The target is an N-acetyltransferase domain-containing protein: MDDLRVEAAVGDRMLEQWRYVHNVIVPPDELSADEVRERSGRHRLENAYVGDELVGCSTVRPPDGEEAVATVIARVLPEHRGRGFGGVLYEHCLAHARGLGAQGIQTVVLAANADGVRFAEVRGFVEVERYVAPEDENEVWLTLRLEA

The starting design is an 85-residue minibinder: MEEVFKKLEEAVKKVKEEGAKVAAIKVKNYVILLTKKGSGSYDKKYAENPERFYKKIGGPETVVKIFEDPDYEKVKEWIKNKFEN

The two are predicted to dock like this:
């Protein structure tokens, strides 16, 4: 009975909600309020709600490069997982990316985020690259690409 | 800006006093990367492609600015000039 509502994160209140979800889920890429505002000018940032309760956030980076690959990232707060919200939010991200002309879809995830990796794998993403952070050799990130 | 300069002070300390080969701070779409001086102290992956890593994490508009053997006041002044007009 959970009706998920996905809305663009507009204004300081919604951007702070987006920032909260991001920083809870991706501590190695912690963002300040100013950094989120700057990012909102380059990327599509959305929040996900059930009623008045914030349950997740998302990012769509527009298609880039000669392959026109967009990046989609759907995040659901740990206490709200297992209820299908990630899938709904991901479909919103896909629709937006395709509306921008994306010819390929990728996502970026911490290797240690087992839930995030499993979520993408179930949906047909495969690992195409991995990176070790300059600051921490134990911090590994993956680029996962959606297979056609 | 006060939070940025606090993080800068901590990052410079990590590189200059605590043995870190590299430390990063973020300001808007910039990643300011502070590195220890000396050829034997850099990570080959880092030395070859720091822009690729940070562009993957933060998006293609991400700009990487590198300061080798950083000085807190010099980096702080650069940040002020770049982002405070």
């Amino acid at each position: 009975m959970d009706d998920l509502r996905v809305e663009a994160a507009v204004g300081d209140r919604m951007l702070e909600q987006w920032r909260y979800v991001h920083n809870v889920i991706v501590p190695p890429d912690e963002l300040s309020a100013d950094e989120v505002r700057e990012r909102s000018g380059r990327h599509r940032l959305e929040n996900a709600y059930v009623g008045d309760e914030l349950v997740g956030c998302s990012t769509v980076r527009p298609p880039d490069g000669e392959e026109a690959v967009a990046t989609v990232i759907a995040r659901v707060l740990p206490e709200h997982r297992g209820r299908g919200f990630g899938g709904v939010l991901y479909e919103h991200c896909l629709a937006h990316a395709r509306g921008l002309g994306a010819q390929g879809i990728q996502t970026v995830v911490l290797a240690a985020n087992a839930d995030g990796v499993r979520f993408a794998e179930v949906r047909g993403f495969v690992e195409v690259e991995r990176y070790v952070a300059p600051e921490d050799e134990n911090e590994v990130w993956l680029t996962l690409r959606l297979e056609a | 800006m006060e939070e940025v300069f606090k993080k800068l002070e901590e990052a410079v300390k990590k590189v200059k006093e605590e043995g870190a080969k590299v430390a990063a701070i973020k300001v808007k779409n910039y990643v300011i990367l502070l590195t220890k001086k000396g050829s034997g102290s850099y990570d080959k992956k880092y030395a070859e492609n720091p822009e690729r890593f940070y562009k993957k994490i933060g998006g293609p508009e991400t700009v990487v600015k590198i300061f080798e053997d950083p000085d807190y006041e010099k980096v702080k002044e650069w940040i002020k000039n770049k982002f405070e007009n």

One side of the target site is rich in charge, with D29, E35, E38, R42 and R61. The other, from E129 to W141, mixes glutamates with the greasier surfaces of Y131, P134 and W141. The binder meets the site mainly through its first strand and second helix. All structures and outcomes here come from computation, not from experiment.

## Round 1: position 46

The first swap is Y to H at position 46, a binder loop residue that only grazes target P134. Predicted affinity decreases sharply, and the starting sequence remains the working design. The variant cannot be placed reliably on the target, so contacts offer no explanation.

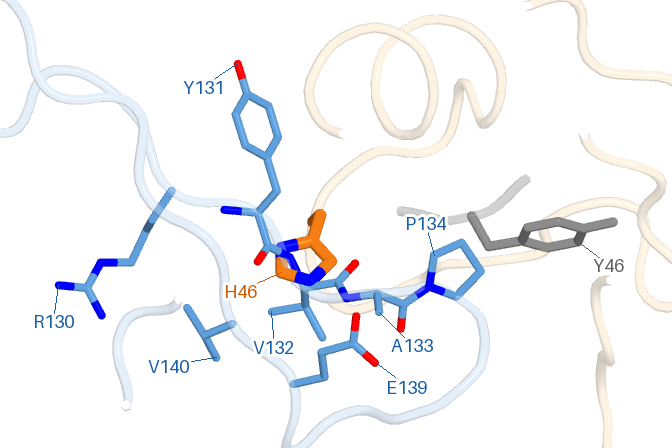
Y to H at position 46 is overlaid on the earlier pose, with the old side chain gray, the new one orange and target residues, including V132 and P134, blue. The close-ups each come from a single predicted structure, whose polar contacts are dashed; only those that persist from model to model count as bonds in the text.

## Round 2: position 48

Next comes E to L at position 48, where the loop glutamate has no lasting contact with the target. The modelled interaction gets stronger, and L48 enters the working design. It rests against target Y131, while binder Y46 gains a backbone-to-backbone hydrogen bond with target V132. Leucine probably suits the aromatic ring better than a charged group does, helping the loop settle.

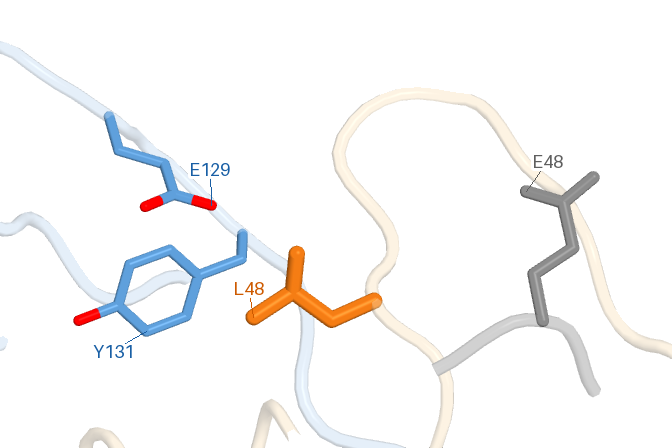
E to L at position 48 appears by target E129 and Y131, with the old binder overlaid on the new pose.

## Round 3: position 23

The swap A to S at position 23 alters a first-strand residue that brushes target E135. Predicted affinity is about the same, and A23 stays. Serine makes the same faint contact, its hydroxyl apparently adding nothing useful.

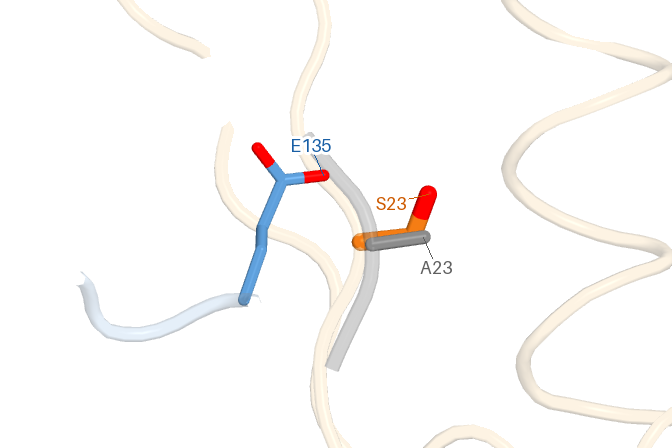
A to S at position 23 is shown beside target E135.

## Round 4: positions 29 and 46

This round pairs N to Q at position 29 with Y to H at position 46. Loop residue N29 skims target E38 and R42, while Y46 leans on target R130 and bonds to the V132 backbone. The variant is expected to be a weaker binder and is dropped. Q29 lies against E38, and H46 keeps the backbone bond but loses R130. The effects of the swaps cannot be separated here.

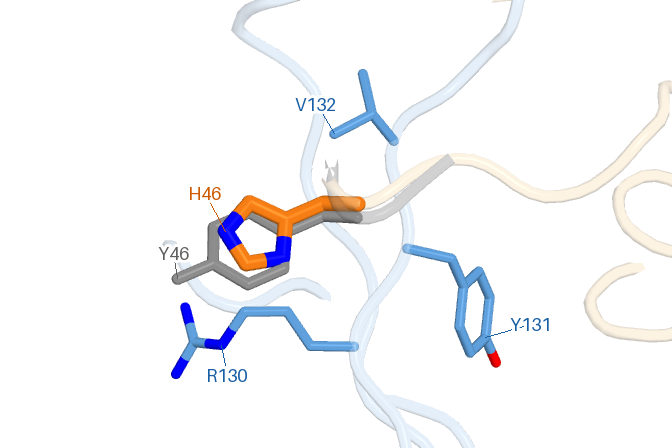
Y to H at position 46 is shown with target R130, Y131 and V132.

## Round 5: positions 26 and 29

Here K to L at position 26 accompanies N to Q at position 29. From the first strand, K26 forms a salt bridge with target D29, hydrogen-bonds to the E30 backbone and touches E35. N29 skims target E38 and R42. The modelled interaction gets much weaker, and neither swap is kept. No dependable pose emerges, though losing a positive charge among acidic residues is a plausible cause.

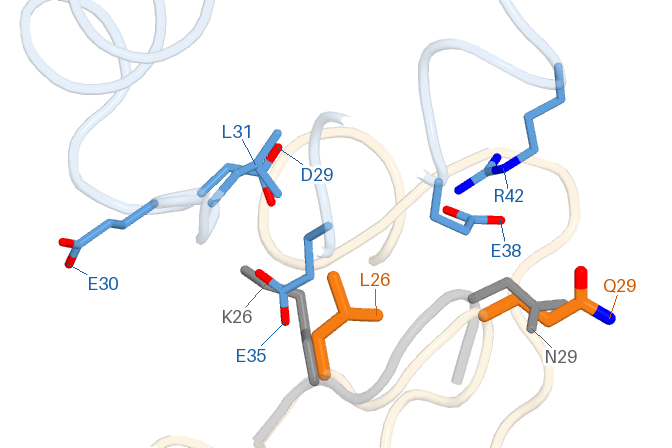
K to L at position 26 and N to Q at position 29 are overlaid on the earlier pose near target D29, E35 and E38.

## Round 6: position 26

Now K to L at position 26 comes alone, replacing the partner of target D29, E30 and E35. Predicted affinity decreases steeply, so K26 stays. Again the binder has no reliable placement. This swap is enough for a large loss, probably because leucine offers neither a charge nor a side-chain hydrogen bond.

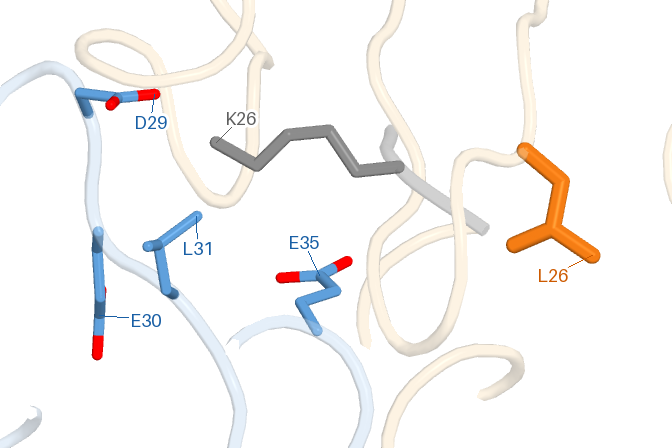
K to L at position 26 is overlaid on the earlier pose near target D29, E30 and E35.

## Round 7: position 57

The swap is I to R at position 57, in the second helix. I57 sits against target W141, and its backbone hydrogen-bonds to target R61. The modelled interaction gets weaker, and I57 is retained.

Arginine keeps those contacts, adding salt bridges to target D29 and E139 and a hydrogen bond to the P28 backbone. However, binder Y46 loses its bond to target V132. That loss, or the cost of stripping water from charged groups, may outweigh the gains.

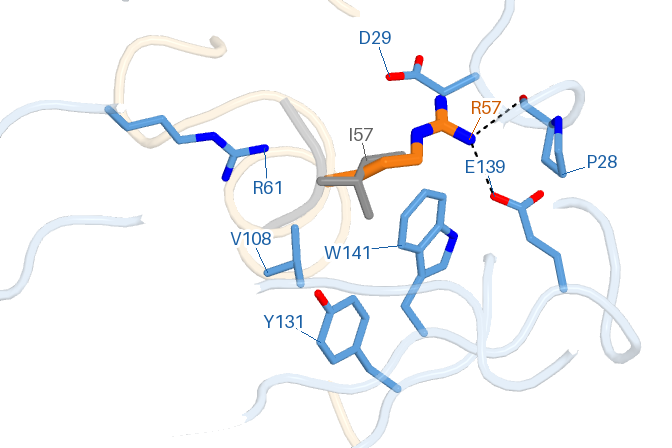
I to R at position 57 appears among target P28, D29, R61, E139 and W141.

## Round 8: positions 46 and 77

Y to H at position 46 now comes with E to N at position 77. Y46 contacts target R130 and V132, whereas E77, in the third helix, has no regular target partner. Predicted affinity hardly moves, and the working design is unchanged. H46 only grazes V132, and N77 stays out of contact. In this setting the tyrosine seems dispensable.

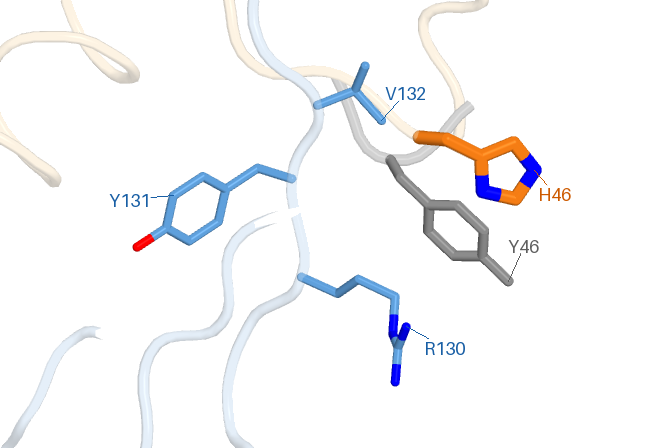
Target R130, Y131 and V132 are drawn around Y to H at position 46.

## Round 9: position 57

With I to T at position 57, the residue touching target W141 and R61 changes again. A much weaker binder is expected, and the swap is discarded. Threonine preserves those contacts, and binder R52 gains a hydrogen bond to target Y131. Yet binder K26, L48 and E61 lose their contacts with target E30, Y131 and H43, respectively. Together with round 7, this suggests that isoleucine's nonpolar bulk helps seat the wider interface.

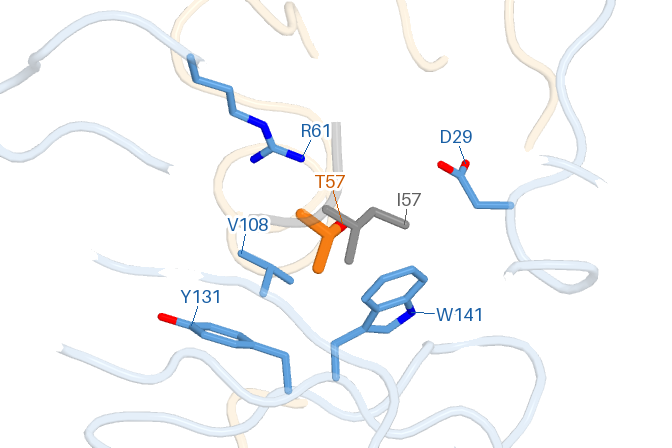
I to T at position 57 is shown with target R61, Y131 and W141.

## Round 10: positions 46 and 53

This round combines Y to I at position 46 with F to Y at position 53. Y46 contacts target R130 and V132, and second-helix F53 nestles among target Y131, V132, A133, P134 and W141. Predicted affinity decreases greatly, and both swaps are dropped.

I46 disengages from the target. Y53 gains a hydrogen bond to target E139 but loses Y131, and binder V22 picks up target E135. Either a loosened loop or a displaced ring could be responsible.

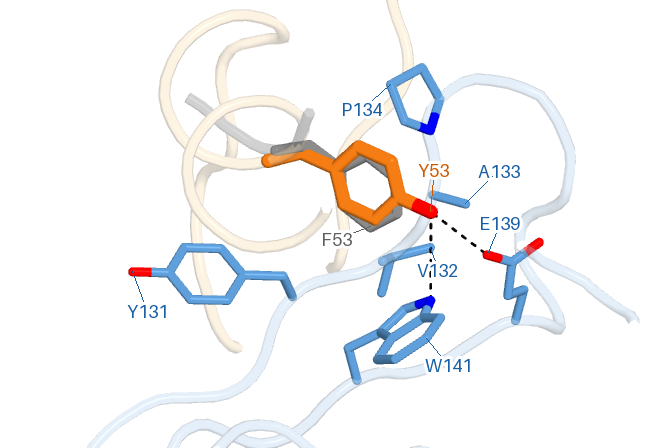
F to Y at position 53 appears among target Y131, P134, E139 and W141.

## Round 11: position 47

The swap A to G at position 47 trims a loop residue that lightly touches target V132. The modelled interaction is essentially unchanged, and A47 stays. Glycine has no lasting contact, while binder P50 now meets target P134. The methyl group appears to matter little.

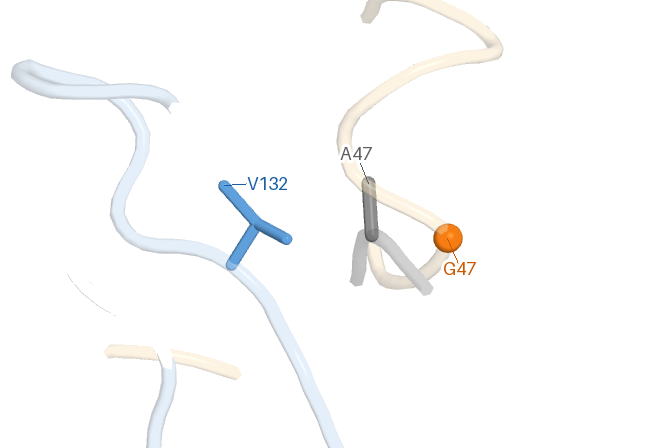
A to G at position 47 is shown beside target V132.

## Round 12: positions 20 and 46

A to K at position 20 is paired with Y to H at position 46. Loop residue A20 has no regular target partner, while Y46 contacts target R130 and V132. Predicted affinity increases, and both swaps join L48 in the working design.

H46 keeps the tyrosine's contacts and adds target Y131, and binder K44 reaches target E137. K20 remains out of contact, though its charge may complement the acidic target from a distance. Given histidine's mixed showing earlier, the gain can be credited only to the pair.

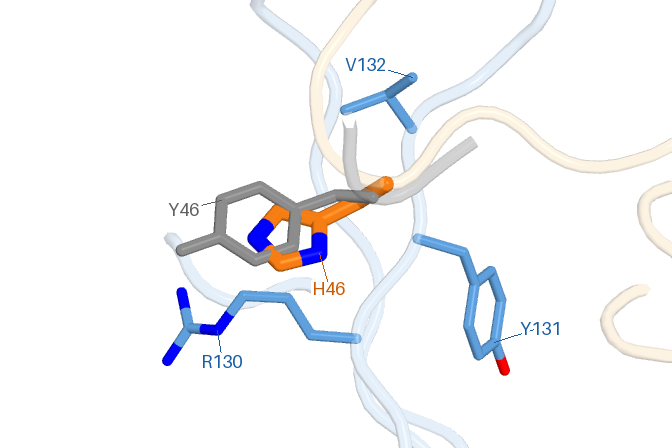
Y to H at position 46 appears alongside target R130, Y131 and V132.

## Round 13: positions 26 and 46

The swaps are K to R at position 26 and H to M at position 46. K26 engages target D29, E30 and E35, and H46 lies along target R130, Y131 and V132. This variant is expected to be a weaker binder and is set aside.

R26 keeps lysine's contacts and adds a salt bridge to E35, and binder V22 touches target E135. M46, however, loses hold of the target. The released loop is the likelier cause, although neither swap is tested alone.

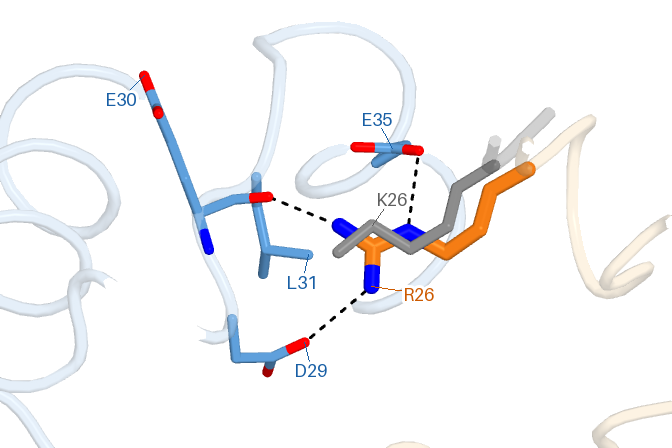
K to R at position 26 is shown with target D29, E30 and E35.

## Round 14: position 29

N to Q at position 29, on its own, lengthens the side chain that skims target E38 and R42. The modelled interaction gets far weaker, so N29 stays. Q29 merely brushes E38. Binder Y42 gains contact with target P134, but binder K44 and H46 part from target E137 and Y131, respectively. The binder may shift as a whole, since local contacts do not explain so large an effect.

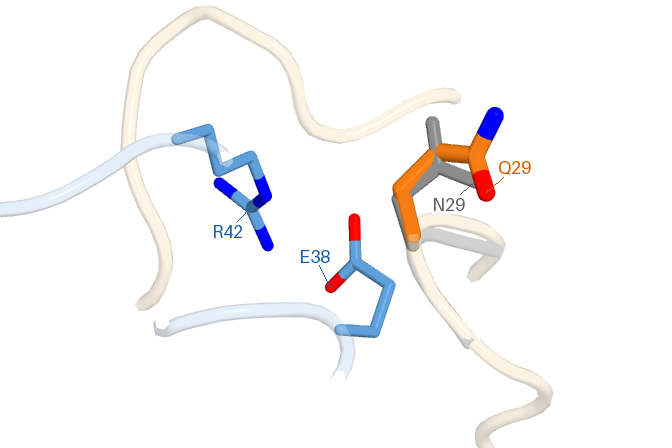
N to Q at position 29 is shown near target E38 and R42.

## Round 15: positions 26 and 29

K to L at position 26 and N to Q at position 29 return, now alongside K20 and H46. K26 still engages target D29, E30 and E35, and N29 grazes target E38 and R42. Predicted affinity decreases sharply, and the pair is rejected. There is no trustworthy pose, but the result agrees with the large loss from each swap alone.

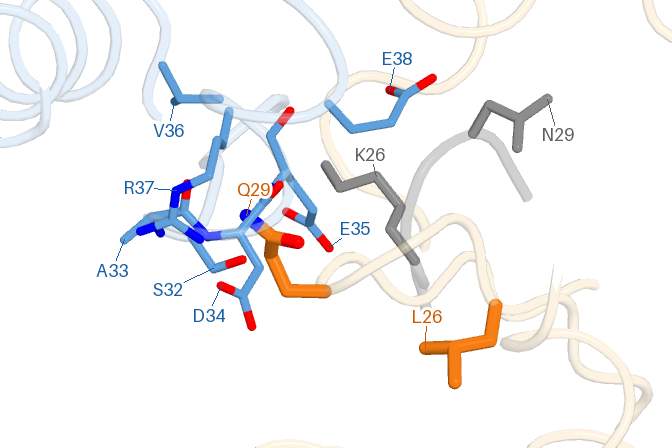
K to L at position 26 and N to Q at position 29 are overlaid on the earlier pose beside target S32 through E38.

## Round 16: position 26

K to L at position 26 is made singly in the working design, at the contact with target D29, E30 and E35. The modelled interaction gets much weaker, and lysine is retained. The placement is again uncertain, and the swaps adopted elsewhere apparently cannot make up for the missing charge.

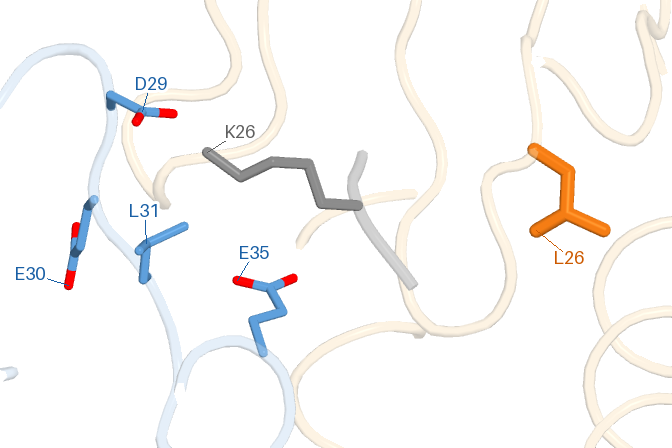
Target D29, E30 and E35 are drawn with K to L at position 26, overlaid on the earlier pose.

## The final design

The best design carries A to K at position 20, Y to H at position 46 and E to L at position 48: MEEVFKKLEEAVKKVKEEGKKVAAIKVKNYVILLTKKGSGSYDKKHALNPERFYKKIGGPETVVKIFEDPDYEKVKEWIKNKFEN

Its interface is confidently modelled, and it is expected to be a far stronger binder than the starting design.

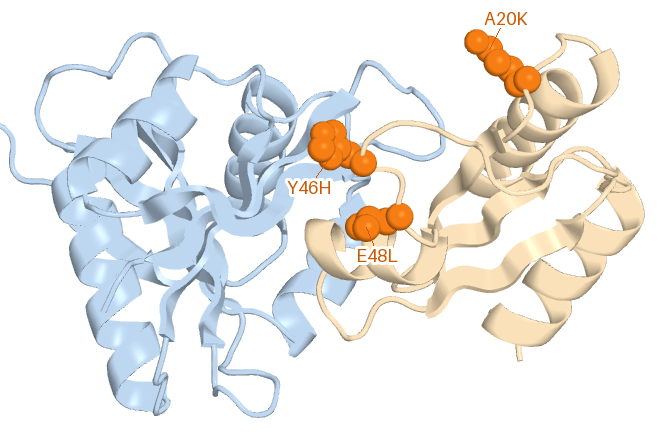
The final complex has the target in pale blue, the binder in pale orange and the changed side chains as orange spheres.

## What this target wants

On the charged side, the predictions favor a positive residue at binder position 26, facing target D29 and E35, and asparagine at position 29. Against target Y131, P134 and W141, they favor a nonpolar group of binder residues: L48, F53 and I57. Position 46 does best with a ring-bearing side chain and a backbone bond to target V132, though histidine's value depends on the accompanying swaps, and it improves the design only in company with K20.

Modelled salt bridges also link binder K44 to target E137, R52 and K56 to target E129, and E61 to target R42, but no swap tests them.

The predictions argue against leucine at 26, glutamine at 29, and arginine or threonine at 57. Isoleucine or methionine at 46, arginine at 26 and tyrosine at 53 fare poorly only as tested in pairs, so their individual effects are uncertain. Across these rounds, an added salt bridge or hydrogen bond does not raise predicted affinity when the binder's loop at 46 to 48 loses contact with the target.